Substitutions in a minibinder against a bacterial DNA-binding response regulator

Target, a bacterial DNA-binding response regulator: MLSLVIIDDEPKARSTIRDILGLGSEKLNILGEAGDVRSAHELILQEKPDLVLLDINLPDGTGFDLLKKFDNIDFRIIFITAHEEYAVRAFRFSAMDYILKPVAASDLLQAVEKAGETILNEKTEQKFKAFLANLEKINKIVLRTAESIHIINLENIVRCGSDVNYTTFYLANGEKLLVSKTLKEYDEMLVPSGFFRTHQSHLVNLDHILRYDKAEGGHLIMDDGSWVPVSSRKKEQLFRIFEELG

Starting minibinder: MKIPIEESADSLISLAMDLARKAREEGQKIEPFIEDGSLVVEIDYANLRYRFALRKGKLKGQIIPLQ

All structures and binding outcomes here were computed, not measured.

Step 1. S11E/M17E/G37I changed the starting binder at two first-helix positions and one loop position. S11 had no steady target contact, M17 lay against target F131, and G37 grazed target M189. Predicted binding was improved, making this variant the incumbent. E11 remained out of contact and E17 still met F131, while I37 reached target K181, E185, Y186 and M189. Covering that patch with a hydrophobic side chain was the likeliest benefit.

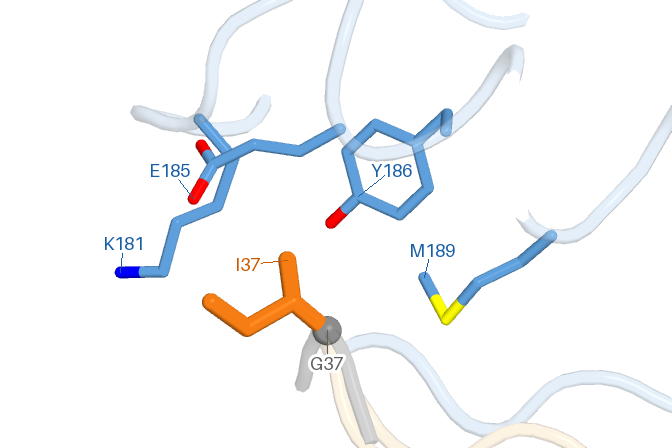
G37I beside target K181, E185, Y186 and M189, with the old side chain gray, the new one orange and target residues blue. Here and below, any dashes link polar atoms that lie close in one sampled model; the text counts only contacts that most of the models share.

Step 2. In I13L/D36A/L39I, helical I13 had touched target K127 and F128, loop residue D36 had formed a salt bridge with target R144, and strand residue L39 had met target K129, L132 and M189. The variant was predicted to bind far more weakly. L13 kept both partners, but A36 lost the bridge and I39 reached only F128 and L132. Lost charge pairing and isoleucine's different branching may both have mattered.

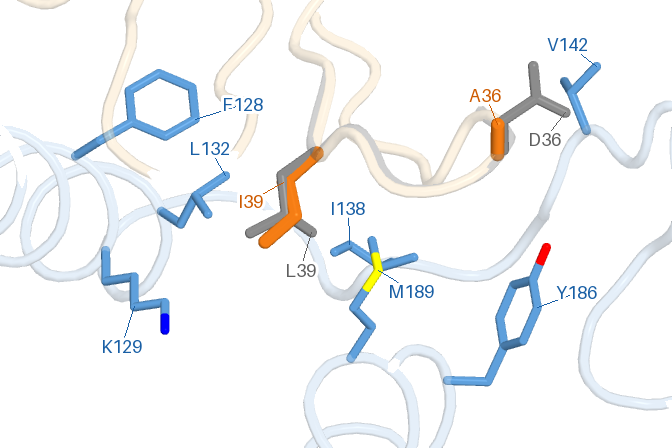
L39I and D36A near target F128, K129, L132, V142 and M189.

Step 3. I13E/E31Y/R55Y replaced I13, on target K127 and F128, and two strand residues: E31, paired with target K140, and R55, near the like-charged target K181. The set was expected to reduce affinity sharply. E13 touched only K127, and neither tyrosine made steady contact. Losing nonpolar cover for F128 and a salt bridge probably outweighed any relief from repulsion.

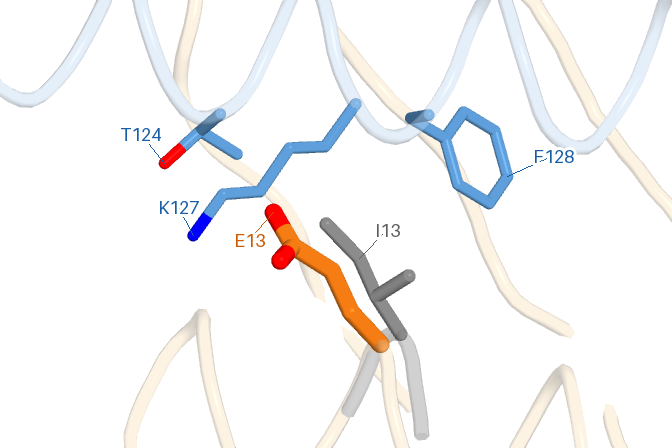
I13E with target T124, K127 and F128.

Step 4. A20V/R24Y/I34T altered helical A20, against target F131, helical R24, bridged to target E136, and I34 in the first strand. I34 had packed against target I138, I141, M189 and L190 and made backbone hydrogen bonds with target K140 and V142. Predicted binding was greatly reduced, and the complex could not be modelled reliably. Smaller, polar threonine may have suited that hydrophobic site poorly.

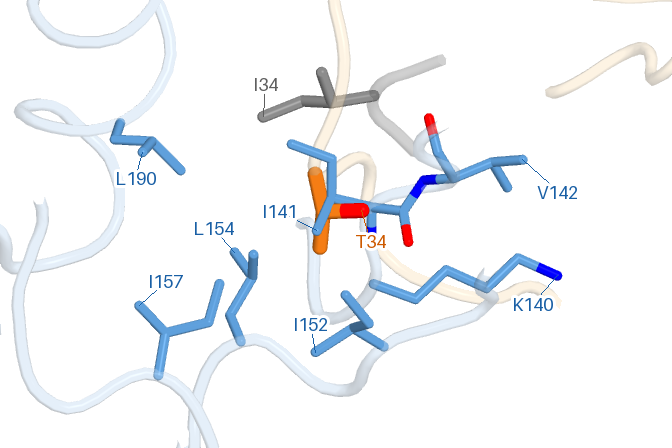
I34T laid onto the incumbent's pose, near target K140, I141, V142 and L190.

Step 5. D36G/L54D/K56T removed D36's salt bridge to target R144, strand residue L54's packing against target E125 and F128, and loop residue K56's bridge to target E185. Much weaker binding was predicted, with no dependable placement of the binder. Besides the missing charge pairs, an aspartate beside an acid and an aromatic ring was plausibly costly.

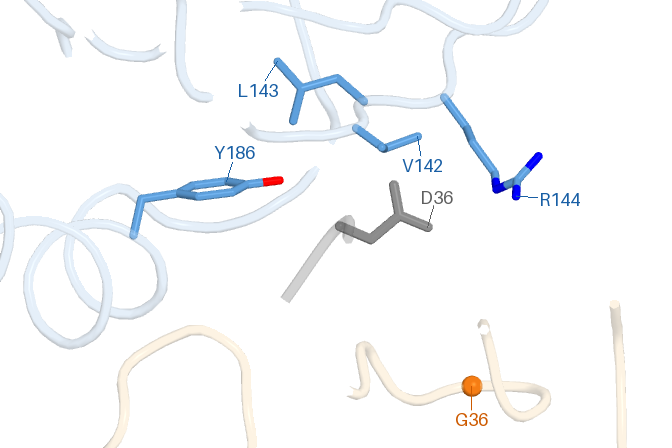
D36G overlaid on the incumbent's pose, with target V142, L143, R144 and Y186.

Step 6. Before I13V/D36N/I37Q, I13 touched target K127 and F128, D36 engaged target V142 and R144, and I37 covered target K181, E185, Y186 and M189. Predicted binding fell steeply. V13 retained its partners and Q37 stayed on its patch, hydrogen-bonding to Y186, but N36 only brushed V142 and R144. A neutral amide apparently could not replace the acid, though reduced hydrophobicity at 13 and 37 may have contributed.

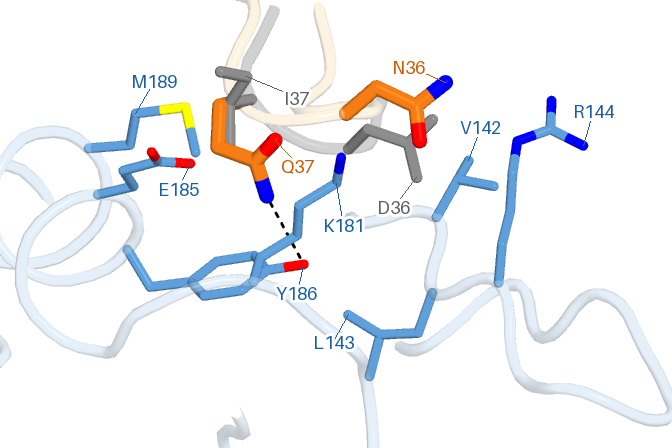
I37Q and D36N near target V142, R144, K181, E185, Y186 and M189.

Step 7. A9P/A46D/F52Y changed helical A9, on target T124, loop residue A46, without steady contact, and strand residue F52, on target F128. The variant was predicted to bind more tightly and became the incumbent. P9 and Y52 kept the same partners, and D46 gained none. The contacts did not explain the gain, and no single substitution could be credited.

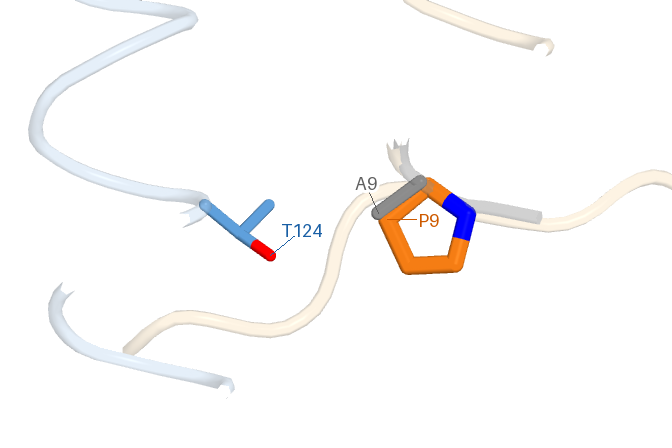
A9P beside target T124.

Step 8. A20M/L39F/V41F enlarged three binder residues. A20 had touched target F131, L39 had met target K129, L132 and M189, and its strand neighbor V41 had met target F128, L132 and L135. A large drop in affinity was expected. M20 added L135, but both phenylalanines lost L132, and binder Y52 left F128. The extra bulk probably disturbed a close fit against the target helix.

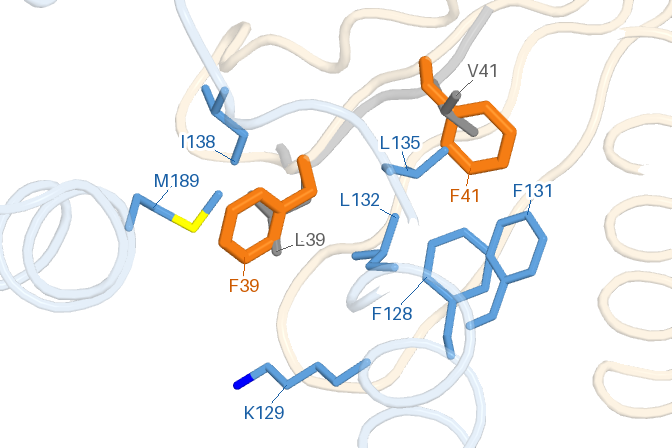
L39F and V41F among target F128, F131, L132, L135, I138 and M189.

Step 9. D10W/A16K/E17F fell within the binder's first helix, where D10 paired with target K127, and A16 and E17 touched target F131. The variant was predicted to bind much more weakly, and its position was uncertain. Tryptophan could not preserve the salt bridge, and a long, charged lysine may have fitted badly against F131.

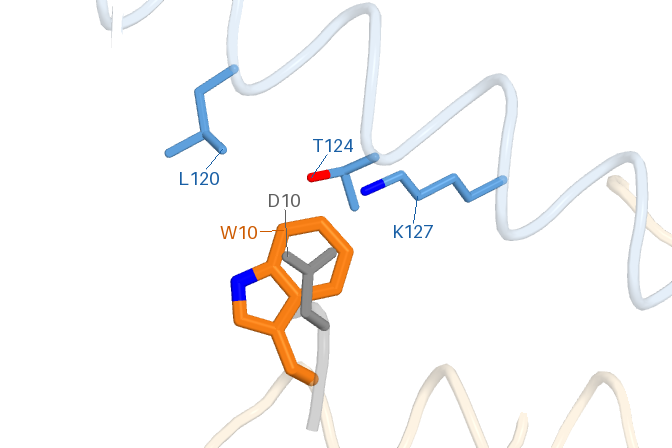
D10W placed on the incumbent's pose, with target L120, T124 and K127.

Step 10. D10E/E31D/L59V changed the binder acids paired with target K127 and K140, respectively, and strand residue L59, which touched target T124 and F128. Predicted binding was severely reduced, with no trustworthy complex. Both charges were preserved, so side-chain length may have mattered, either for the salt bridges or for reaching F128.

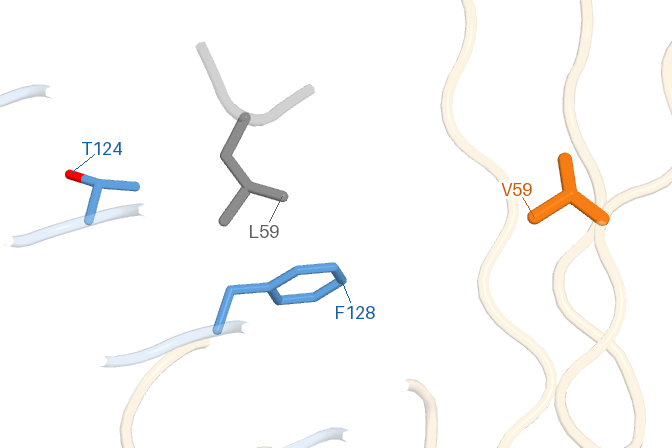
L59V superimposed on the incumbent's pose, beside target T124 and F128.

Step 11. R24A/I37M/K58L replaced R24, bridged to target E136, I37, on target K181, E185 and Y186, and strand residue K58, on target N121. These substitutions were expected to reduce affinity. M37 kept the patch and added target M189, but A24 made no steady contact and L58 scarcely reached N121. Those losses, and that of binder E31's bridge to target K140, were plausible causes.

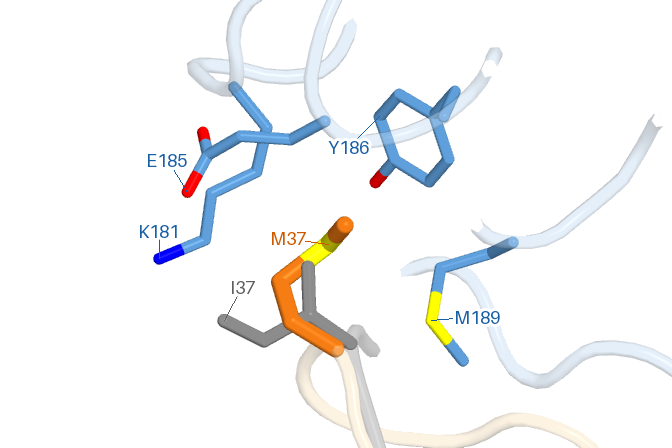
I37M with target K181, E185, Y186 and M189.

Step 12. R24L/P32A/I34D changed R24, paired with target E136, strand residue P32, against target E136 and I138, and I34, against target I138, I141 and M189. Far weaker binding was predicted, without a credible bound arrangement. Burying an aspartate among hydrophobic residues was a likely penalty, alongside the missing salt bridge.

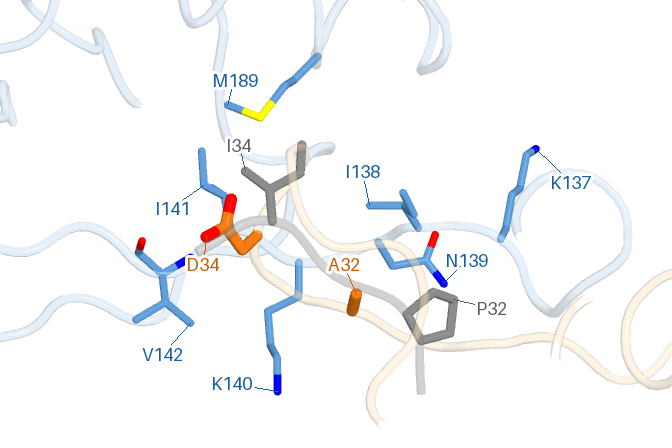
I34D and P32A laid onto the incumbent's pose, near target I138, K140, I141, V142 and M189.

Step 13. I30V/E31L/I34Y lay along the binder's first strand, where I30 touched target L135, E31 paired with target K140, and I34 met target I138, I141 and M189. Predicted binding dropped heavily, and the binder could not be placed with confidence. Leucine offered K140 no opposite charge, and tyrosine may have been too large for I34's site.

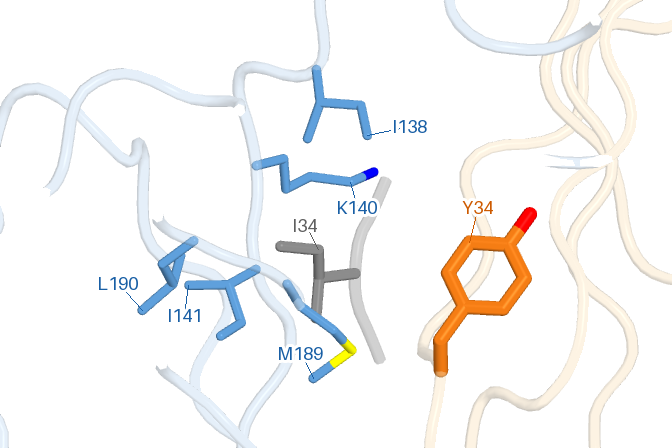
I34Y overlaid on the incumbent's pose, with target I138, K140, I141, M189 and L190.

Step 14. In A16V/R24M/P32Y, A16 had touched target F131, R24 had paired with target E136, and P32 had met target E136 and I138. The variant was expected to lose much affinity and gave no reliable complex. Methionine lacked arginine's charge, while valine and tyrosine may have crowded the interface.

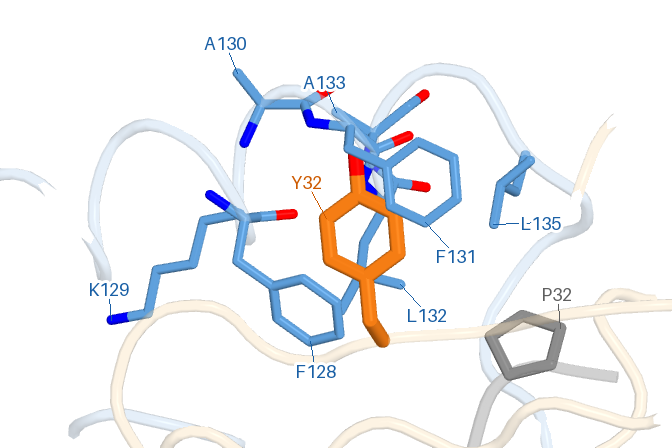
P32Y placed on the incumbent's pose, near target F128, F131, L132 and L135.

Step 15. I37G/Q62K/L66K reverted I37, on target K181, E185 and Y186, and changed strand residue Q62 and loop residue L66, neither in steady contact. Predicted binding was reduced. G37 only skimmed target M189, and neither lysine engaged the target. Together with step 1, this suggested that a side chain at 37 was valuable, although neither step changed it alone.

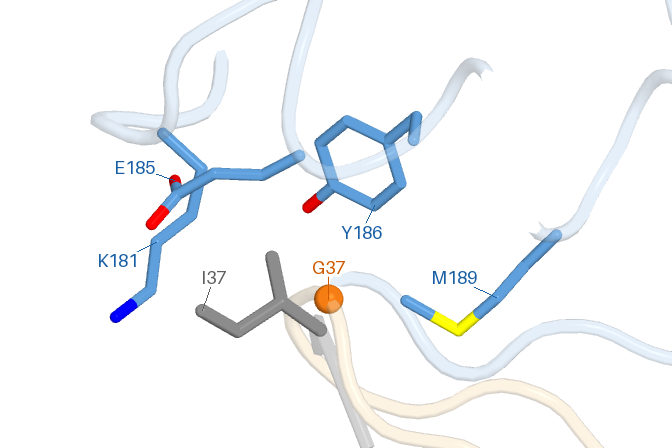
I37G beside target K181, E185, Y186 and M189.

The best design was the step 7 incumbent, carrying A9P/S11E/M17E/G37I/A46D/F52Y. Its interface was modelled confidently, and it was predicted to bind far more tightly than the starting design.

Final minibinder: MKIPIEESPDELISLAEDLARKAREEGQKIEPFIEDISLVVEIDYDNLRYRYALRKGKLKGQIIPLQ

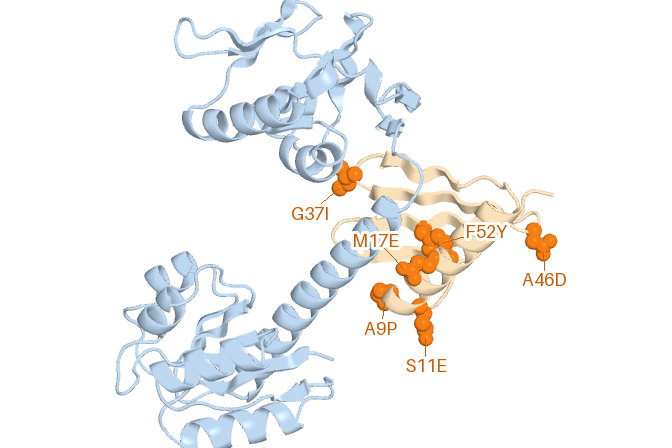
The final complex, with the target pale blue, the binder pale orange and side chains differing from the start shown as orange spheres.

Because substitutions came in groups, the preferences at single positions remain inferences. The predictions favored a binder strand hydrogen-bonded to target K140 and V142, with isoleucine at binder 34 against target I138, I141 and M189, and a hydrophobic side chain at binder 37 beside target Y186. Along the target helix bearing F128, F131 and L132, they favored small binder residues at 16 and 20, aliphatic I13, L39, V41, L54 and L59, and an aromatic ring at 52. They also favored opposite charges at the edges: binder D10, R24, E31 and K56 facing target K127, E136, K140 and E185, respectively, and binder acids at 35 and 36 near target R144. The changes to avoid, by these predictions, were polar or charged groups at the hydrophobic sites of binder 13, 34 and 54, extra bulk at closely packed positions, and removal of the paired charges.